Target, an HTH cro/C1-type domain-containing protein from Eubacteriales: MQYMFADNIKQFKEKNNLTFRELAKTLKVSYAILEQLVNKKREKARLDIICRVAEGLDVEIDDLLFTNIYSN

Starting design, a 90-residue minibinder: NSEEEERRKRELLRRIARFFISRGIEAVVDGNQLVLRSSPSARKILSEYFKEAPESGEVEVAVRDGKIYLIMSEEQMRKLLKFLERIERQ

This is the structural model for those sequences.
């Protein structure tokens, strides 16, 4: 099973060597929400959070939701 | 009253599902959520709607195992349906 939105956030965090606190500052989303998403404690996300993540990662919403942006 | 509200929500979701089904996209209503097969056309329609959706905090989205899961308030269901009806006329 692959969780595209959460996996894309996780890979961005890992590739940029960020803590959750640094990631939260970068994406303008609380670290509690980001931790819940990355650690698969929530499957669904509010669309406003999705929009903020897309803006912070500088990607399109449809790529963020539906593709594995950082796959090799 | 609660029963009437649930009936209204289900009817709205059925109308939304009918739009997708009419375009060859598998869609089902599962409780309070709409479940779509994640086809290129479904993704395109939804991403265009997401760009137009004000107050987007009332929509929750998950994508897994080739399916898109949407939970929406009644208000957001009406907005999506209005959007779909608009593109149907184009």
């Amino acid at each position: 099973m692959q969780y595209m939105f959460a996996d894309n956030i996780k890979q961005f965090k890992e590739k940029n060597n960020l803590t959750f606190r640094e990631l939260a500052k970068t994406l303008k989303v609380s670290y509690a929400i980001l931790e819940q998403l990355v650690n698969k404690k929530r499957e669904k996300a509010r669309l406003d959070i999705i929009c903020r993540v897309a803006e912070g990662l500088d990607v399109e919403i449809d790529d963020l939701l539906f593709t594995n942006i950082y796959s090799n | 009253n609660s029963e009437e509200e649930e009936r209204r929500k289900r009817e709205l979701l059925r109308r939304i599902a009918r739009f997708f089904i009419s375009r060859g996209i598998e869609a089902v209503v599962d409780g309070n959520q709409l479940v779509l097969r994640s086809s290129p056309s479904a993704r395109k329609i939804l991403s265009e709607y997401f760009k137009e959706a004000p107050e987007s905090g009332e929509v929750e989205v998950a994508v897994r195992d080739g399916k898109i899961y949407l939970i929406m308030s009644e208000e957001q269901m009406r907005k999506l349906l209005k959007f779909l009806e608009r593109i149907e006329r184009q």

The site centres on a hydrophobic patch formed by the target's Leu47, Ile50, Leu65 and Phe66. On one side runs a target loop containing Lys44, Ala45 and Arg46, and on the other lie the acidic target residues Glu60, Asp62 and Asp63. Strand 3 of the binder follows that loop, with Val59 and Val61 making backbone hydrogen bonds to target Leu47 and Ala45, respectively. Binder helix 2 brings Arg43, Ser47 and Phe50 to the patch and its acidic edge.

All structures and effects described here come from computation, not from experiments. From now on, residues belong to the binder unless identified as the target's.

## Mutant 1: three scattered positions

N1M, S56A and Y69I together leave predicted binding about the same, so the starting design remains the running best. Position 1 has no lasting contact either way. Ser56 only grazes target Leu47 and Asp48, and Tyr69 only grazes target Lys44, so there is probably little to lose.

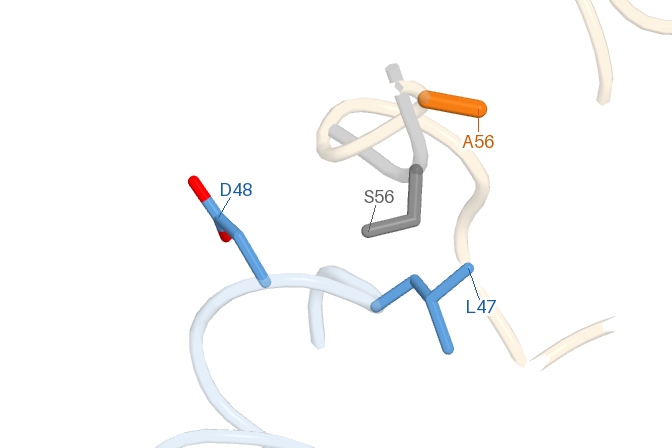
S56A beside target Leu47 and Asp48, with the old side chain gray, the new one orange and target residues blue. The close-ups each come from a single predicted structure, whose polar contacts are dashed; the text goes by what most predictions agree on, which may be fewer bonds.

## Mutant 2: position 59 in strand 3

V59E is expected to make little difference to affinity and is not kept. Like valine, glutamate rests against target Leu47 and hydrogen-bonds to its backbone. That bond needs no particular side chain, which may explain the tolerance.

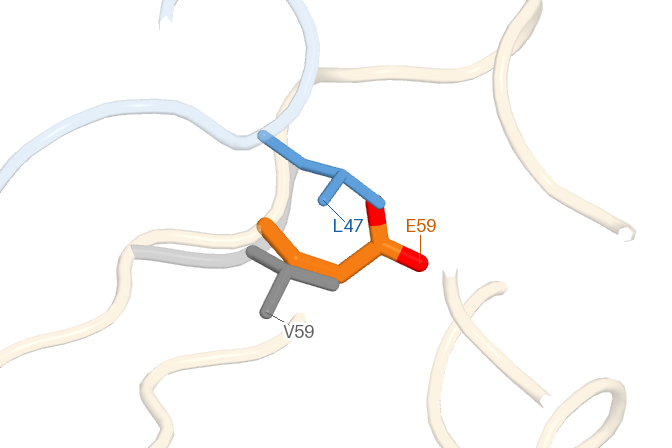
V59E next to target Leu47.

## Mutant 3: the loop after helix 2

With P54R, predicted binding is much stronger, and this mutant becomes the running best. Pro54 makes no steady contact, whereas Arg54 lies against target Cys51; elsewhere, Arg64 stops resting on target Glu43. The new contact may help, but removing proline's rigid ring could also let the loop settle into a better shape.

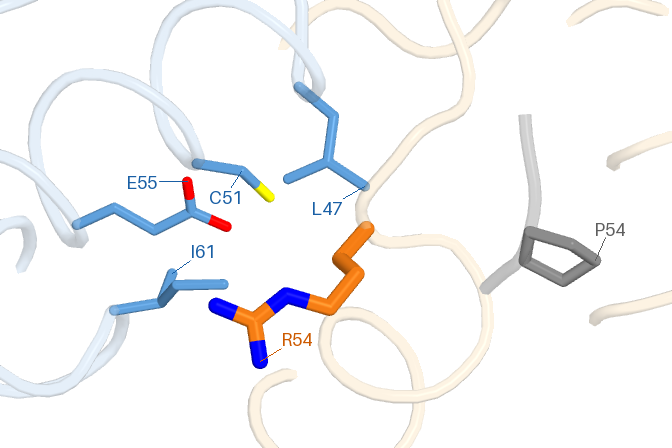
P54R near target Leu47, Cys51, Glu55 and Ile61, with the old binder overlaid on the new pose.

## Mutant 4: position 54 and helix 3

Combining R54G with I87A leaves the prediction roughly level, and neither is kept. Gly54 merely brushes target Leu47 and Cys51, while position 87 stays off the interface. Ser56 loses its backbone bond to target Asp48, but Glu55 settles against target Asp48 and Cys51, and Lys51 pairs with target Glu60. Since glycine serves about as well here, the earlier gain may owe more to losing proline than to adding arginine.

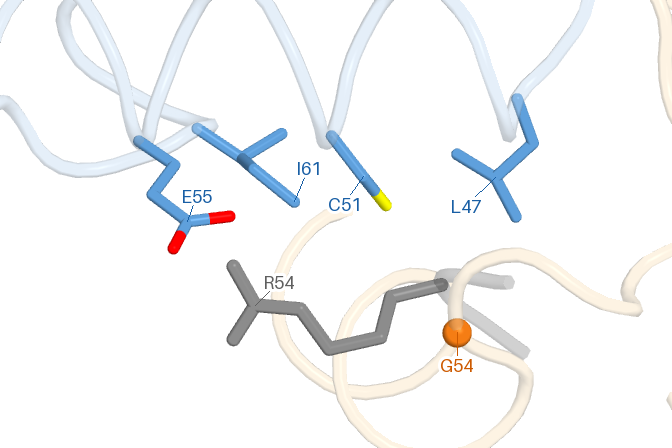
R54G near target Leu47, Cys51, Glu55 and Ile61.

## Mutant 5: position 60 in strand 3

E60R has no clear effect on predicted affinity and is set aside. Both side chains lie along target Ala45 and Arg46. Arginine brings a positive charge close to target Arg42, perhaps offset by a hydrogen bond from Gln33 to target Lys44 and renewed contact between Arg64 and target Glu43.

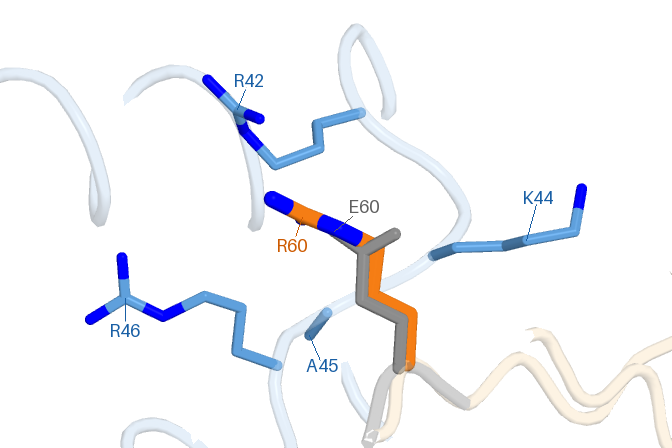
E60R among target Arg42, Lys44, Ala45 and Arg46.

## Mutant 6: position 43 in helix 2

R43L comes out behind in the prediction, so Arg43 stays. Leucine keeps the contact with target Phe66 and adds target Met1, and salt bridges form elsewhere, though Glu60 leaves target Ala45. These contacts do not readily explain the loss. A positive charge may simply suit the nearby acidic target surface better.

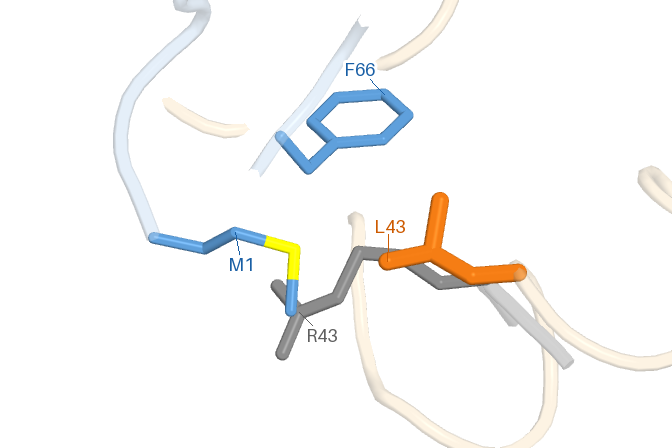
R43L beside target Met1 and Phe66.

## Mutant 7: two positions in helix 3

Predicted binding hardly moves with E75R and L80M, and the running best stands. Neither position makes steady contact with the target, before or after mutation.

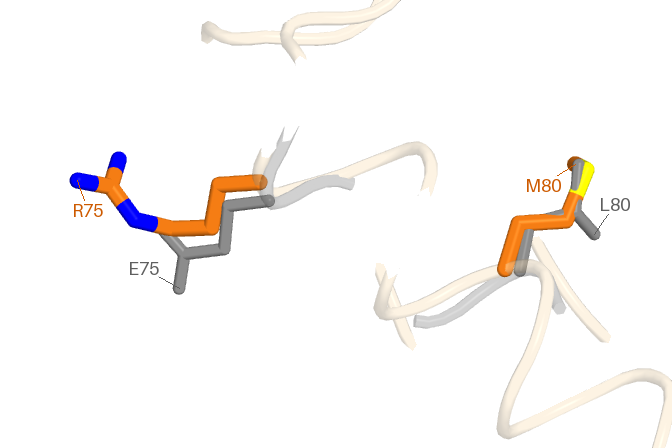
E75R and L80M, with no target residue close enough to be drawn.

## Mutant 8: positions 47 and 50

S47Y together with F50S is expected to reduce affinity sharply, and both are dropped. Ser47 lightly touches target Asp62 and Phe66, whereas tyrosine reaches target Cys51 and Ile61. Ser50 keeps phenylalanine's contact with target Leu47 but not with target Leu65. The binder shifts, and Arg54, Ser56 and Val59 each lose an interaction. Added bulk at 47, a small polar group facing the hydrophobic patch at 50, or both could be responsible.

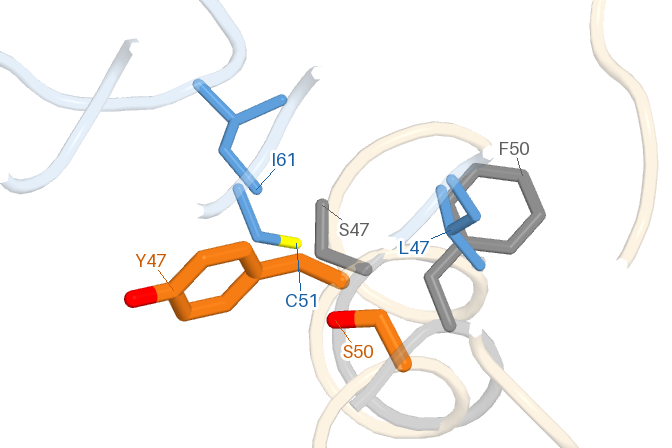
F50S and S47Y near target Leu47, Cys51 and Ile61, with the old binder overlaid on the new pose.

## Mutant 9: helix 2 and its loop

The pair L46V and E55G comes out ahead in the prediction and becomes the running best. Position 46 has no steady contact in either form. Glu55 grazes target Asp48, and Gly55 grazes that residue and target Cys51. Arg64 regains target Glu43, while Arg54 loses target Cys51. Removing a negative charge near an aspartate, or loosening the loop, could help, but the two mutations cannot be separated.

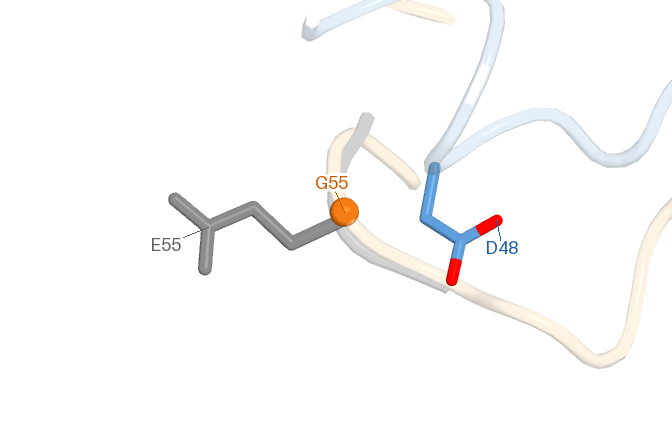
E55G beside target Asp48.

## Mutant 10: positions 51, 57 and 75

K51E, G57S and E75R are jointly expected to enhance affinity, and all are carried forward. Gly57 only skims target Arg46 and Asp48, whereas Ser57 sits against target Arg46. Phe50 adds target Ile61, and Arg54 returns to target Cys51. Position 75 remains off the interface. Replacing Lys51 with glutamate puts a like charge near target Glu60, normally a cost, so the closer fit may be outweighing it. No single mutation can be credited.

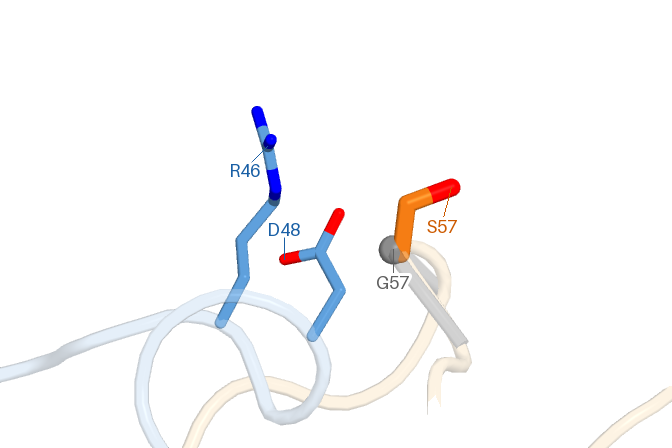
G57S beside target Arg46 and Asp48.

## Mutant 11: the end of helix 2

A53N leaves expected affinity essentially unchanged and is not adopted. Alanine and asparagine both make only glancing contact with target Leu47. Elsewhere, target Asp62 gains a salt bridge from Arg43 and a hydrogen bond from Ser47, without an evident net benefit.

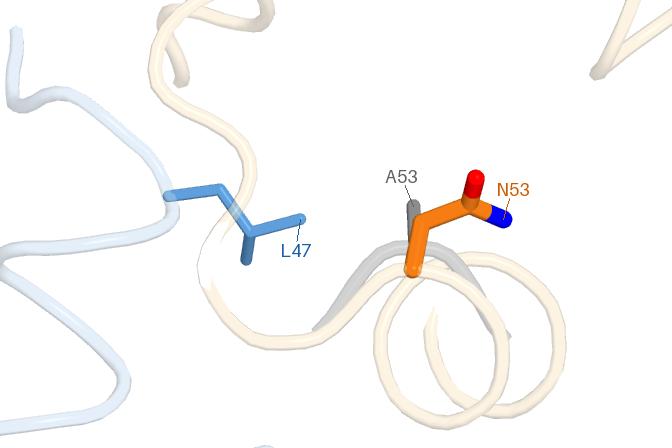
A53N near target Leu47.

## Mutant 12: position 50 in helix 2

Predicted binding is stronger with F50L, which joins the running best. Phenylalanine contacts target Leu47, Ile61 and Leu65, while leucine retains only the first. Meanwhile Arg43 forms salt bridges with target Asp62 and Asp63, and Ser47 hydrogen-bonds to target Asp62. A smaller but still hydrophobic side chain may let the helix seat better. The bonds to target Asp62 also appear in mutant 11, so they are unlikely to be the whole explanation.

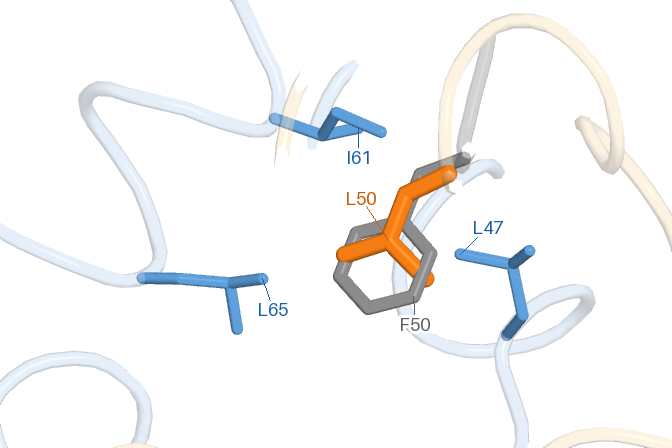
F50L facing target Leu47, Ile61 and Leu65.

## Mutant 13: position 61 in strand 3

V61I is expected to reduce affinity, and valine stays. The backbone bond to target Ala45 survives, but Val63 loses target Leu65, and Arg64 loses both target Tyr3 and its hydrogen bond to the target Glu43 backbone. Isoleucine is just one carbon larger, which suggests a space so tight that a little extra bulk displaces the rest of the strand.

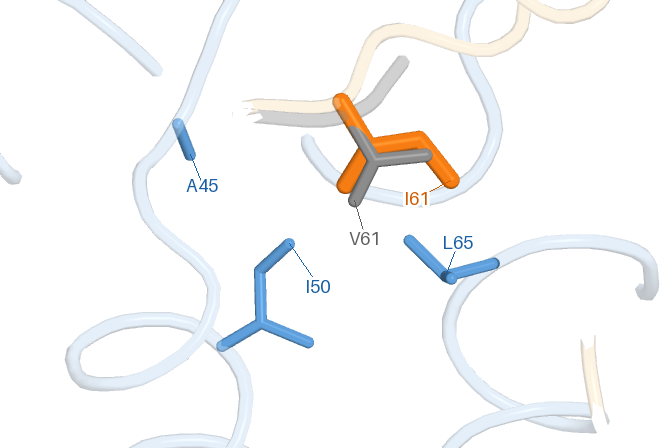
V61I among target Ala45, Ile50 and Leu65.

## Mutant 14: positions 57 and 61

S57A with V61Y falls far behind in the prediction and is discarded. Ala57 touches target Arg46 as serine does. Tyr61 keeps the backbone bond and adds contacts with target Tyr3, Ile50, Leu65 and Phe66. However, Arg43 loses its bridge to target Asp63, Val63 loses target Leu65, and Arg64 loses target Tyr3. Given the isoleucine result, crowding by tyrosine is the likelier cause: more contact need not mean a better fit.

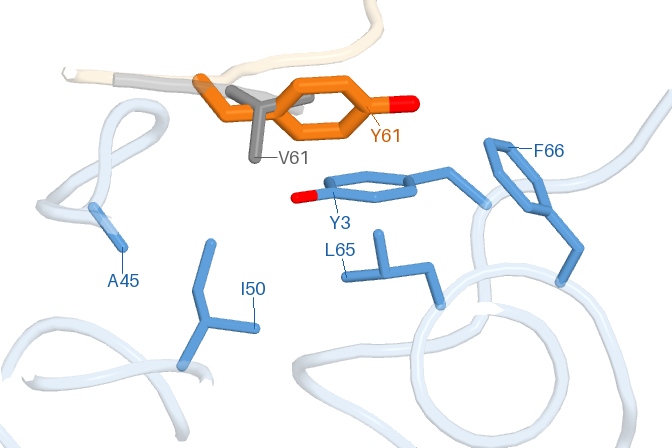
V61Y among target Tyr3, Ala45, Ile50, Leu65 and Phe66.

## Mutant 15: glutamate at 61

With V61E, predicted binding is far weaker, and the mutation is rejected. No reliable bound arrangement emerges, so the new contacts cannot be read. Valine points toward the target's hydrophobic patch, where burying a longer, charged side chain would plausibly be costly.

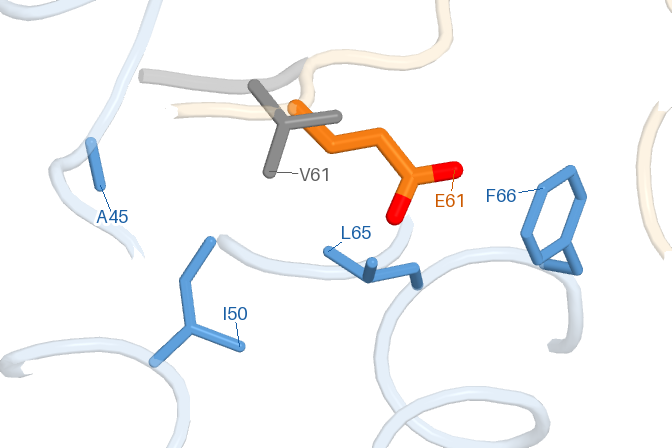
V61E overlaid on the earlier design's pose, near target Ala45, Ile50, Leu65 and Phe66.

## Mutant 16: positions 44, 64 and 71

K44P, R64V and I71A together come out about even in the prediction, and none is kept. Position 44 has no steady contact, and Ala71 touches target Lys44 as isoleucine does. Val64 retains target Met1 and Tyr3 but gives up arginine's salt bridge and hydrogen bond to target Glu43. It also removes a like charge near target Lys44, which Gln33 and Glu60 now engage, so losses and gains may cancel.

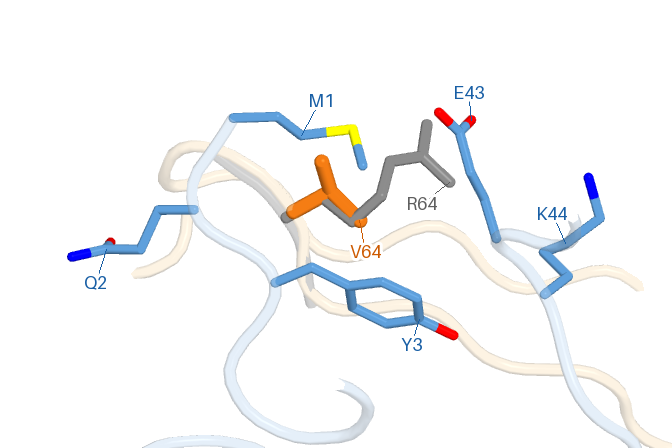
R64V near target Met1, Gln2, Tyr3, Glu43 and Lys44.

## Mutant 17: positions 33, 51 and 56

Q33M, E51V and S56D make predicted binding much weaker, leaving the running best in place. Met33 loses glutamine's faint contact with target Lys44. Val51 removes the like charge near target Glu60 and brushes target Ile61. Asp56 keeps serine's backbone bond to target Asp48 but brings a negative charge toward it. Arg43 and Ser47 lose their polar bonds to the target's aspartates, which may contribute, though the mutation responsible is unresolved.

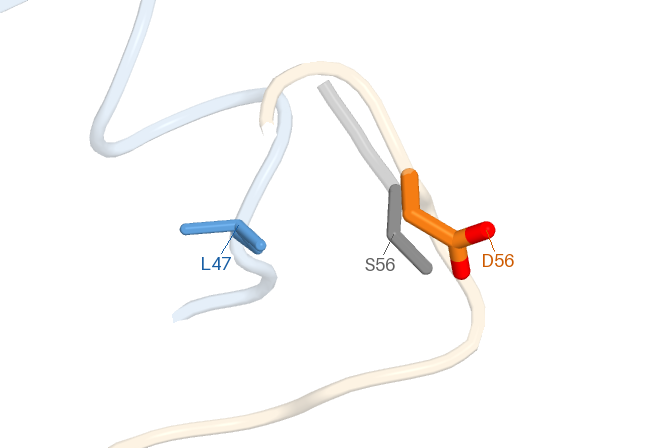
S56D near target Leu47.

## What the target wants

The best design is mutant 12, with far stronger predicted binding than the start. It carries L46V, F50L, K51E, P54R, E55G, G57S and E75R.

Final sequence: NSEEEERRKRELLRRIARFFISRGIEAVVDGNQLVLRSSPSARKIVSEYLEEARGSSEVEVAVRDGKIYLIMSERQMRKLLKFLERIERQ

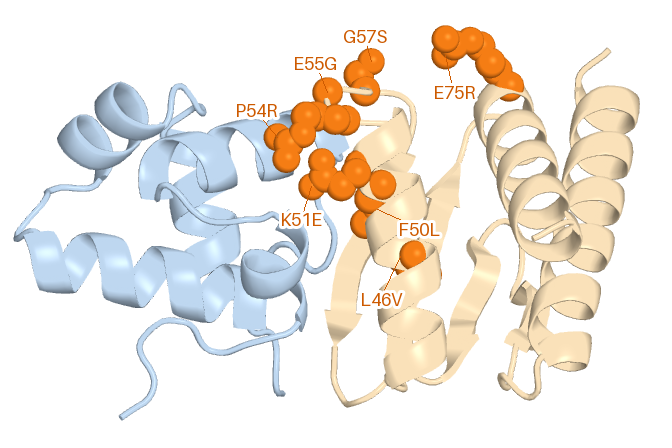
The final complex, with the target pale blue, the binder pale orange and side chains that differ from the start as orange spheres.

The predictions favor a strand whose backbone pairs with target Ala45 and Leu47, with a small hydrophobic valine at 61. Positions 59 and 60 tolerate quite different side chains. Further along, Val63 and Ile68 cover target Phe66, while Arg64, which appears replaceable, and Asp65 meet the target's N-terminus.

On helix 2, the predictions favor leucine over phenylalanine at 50, against target Leu47. They also favor arginine at 43 and are consistent with a small polar serine at 47, both facing target Asp62. The following loop fares best without proline at 54, and with Gly55 and Ser57, although those two arrive alongside other mutations.

The clearest things to avoid are extra bulk or a negative charge at 61 and leucine at 43. Tyrosine at 47, serine at 50 and aspartate at 56 are also suspect, though each is seen only in combination.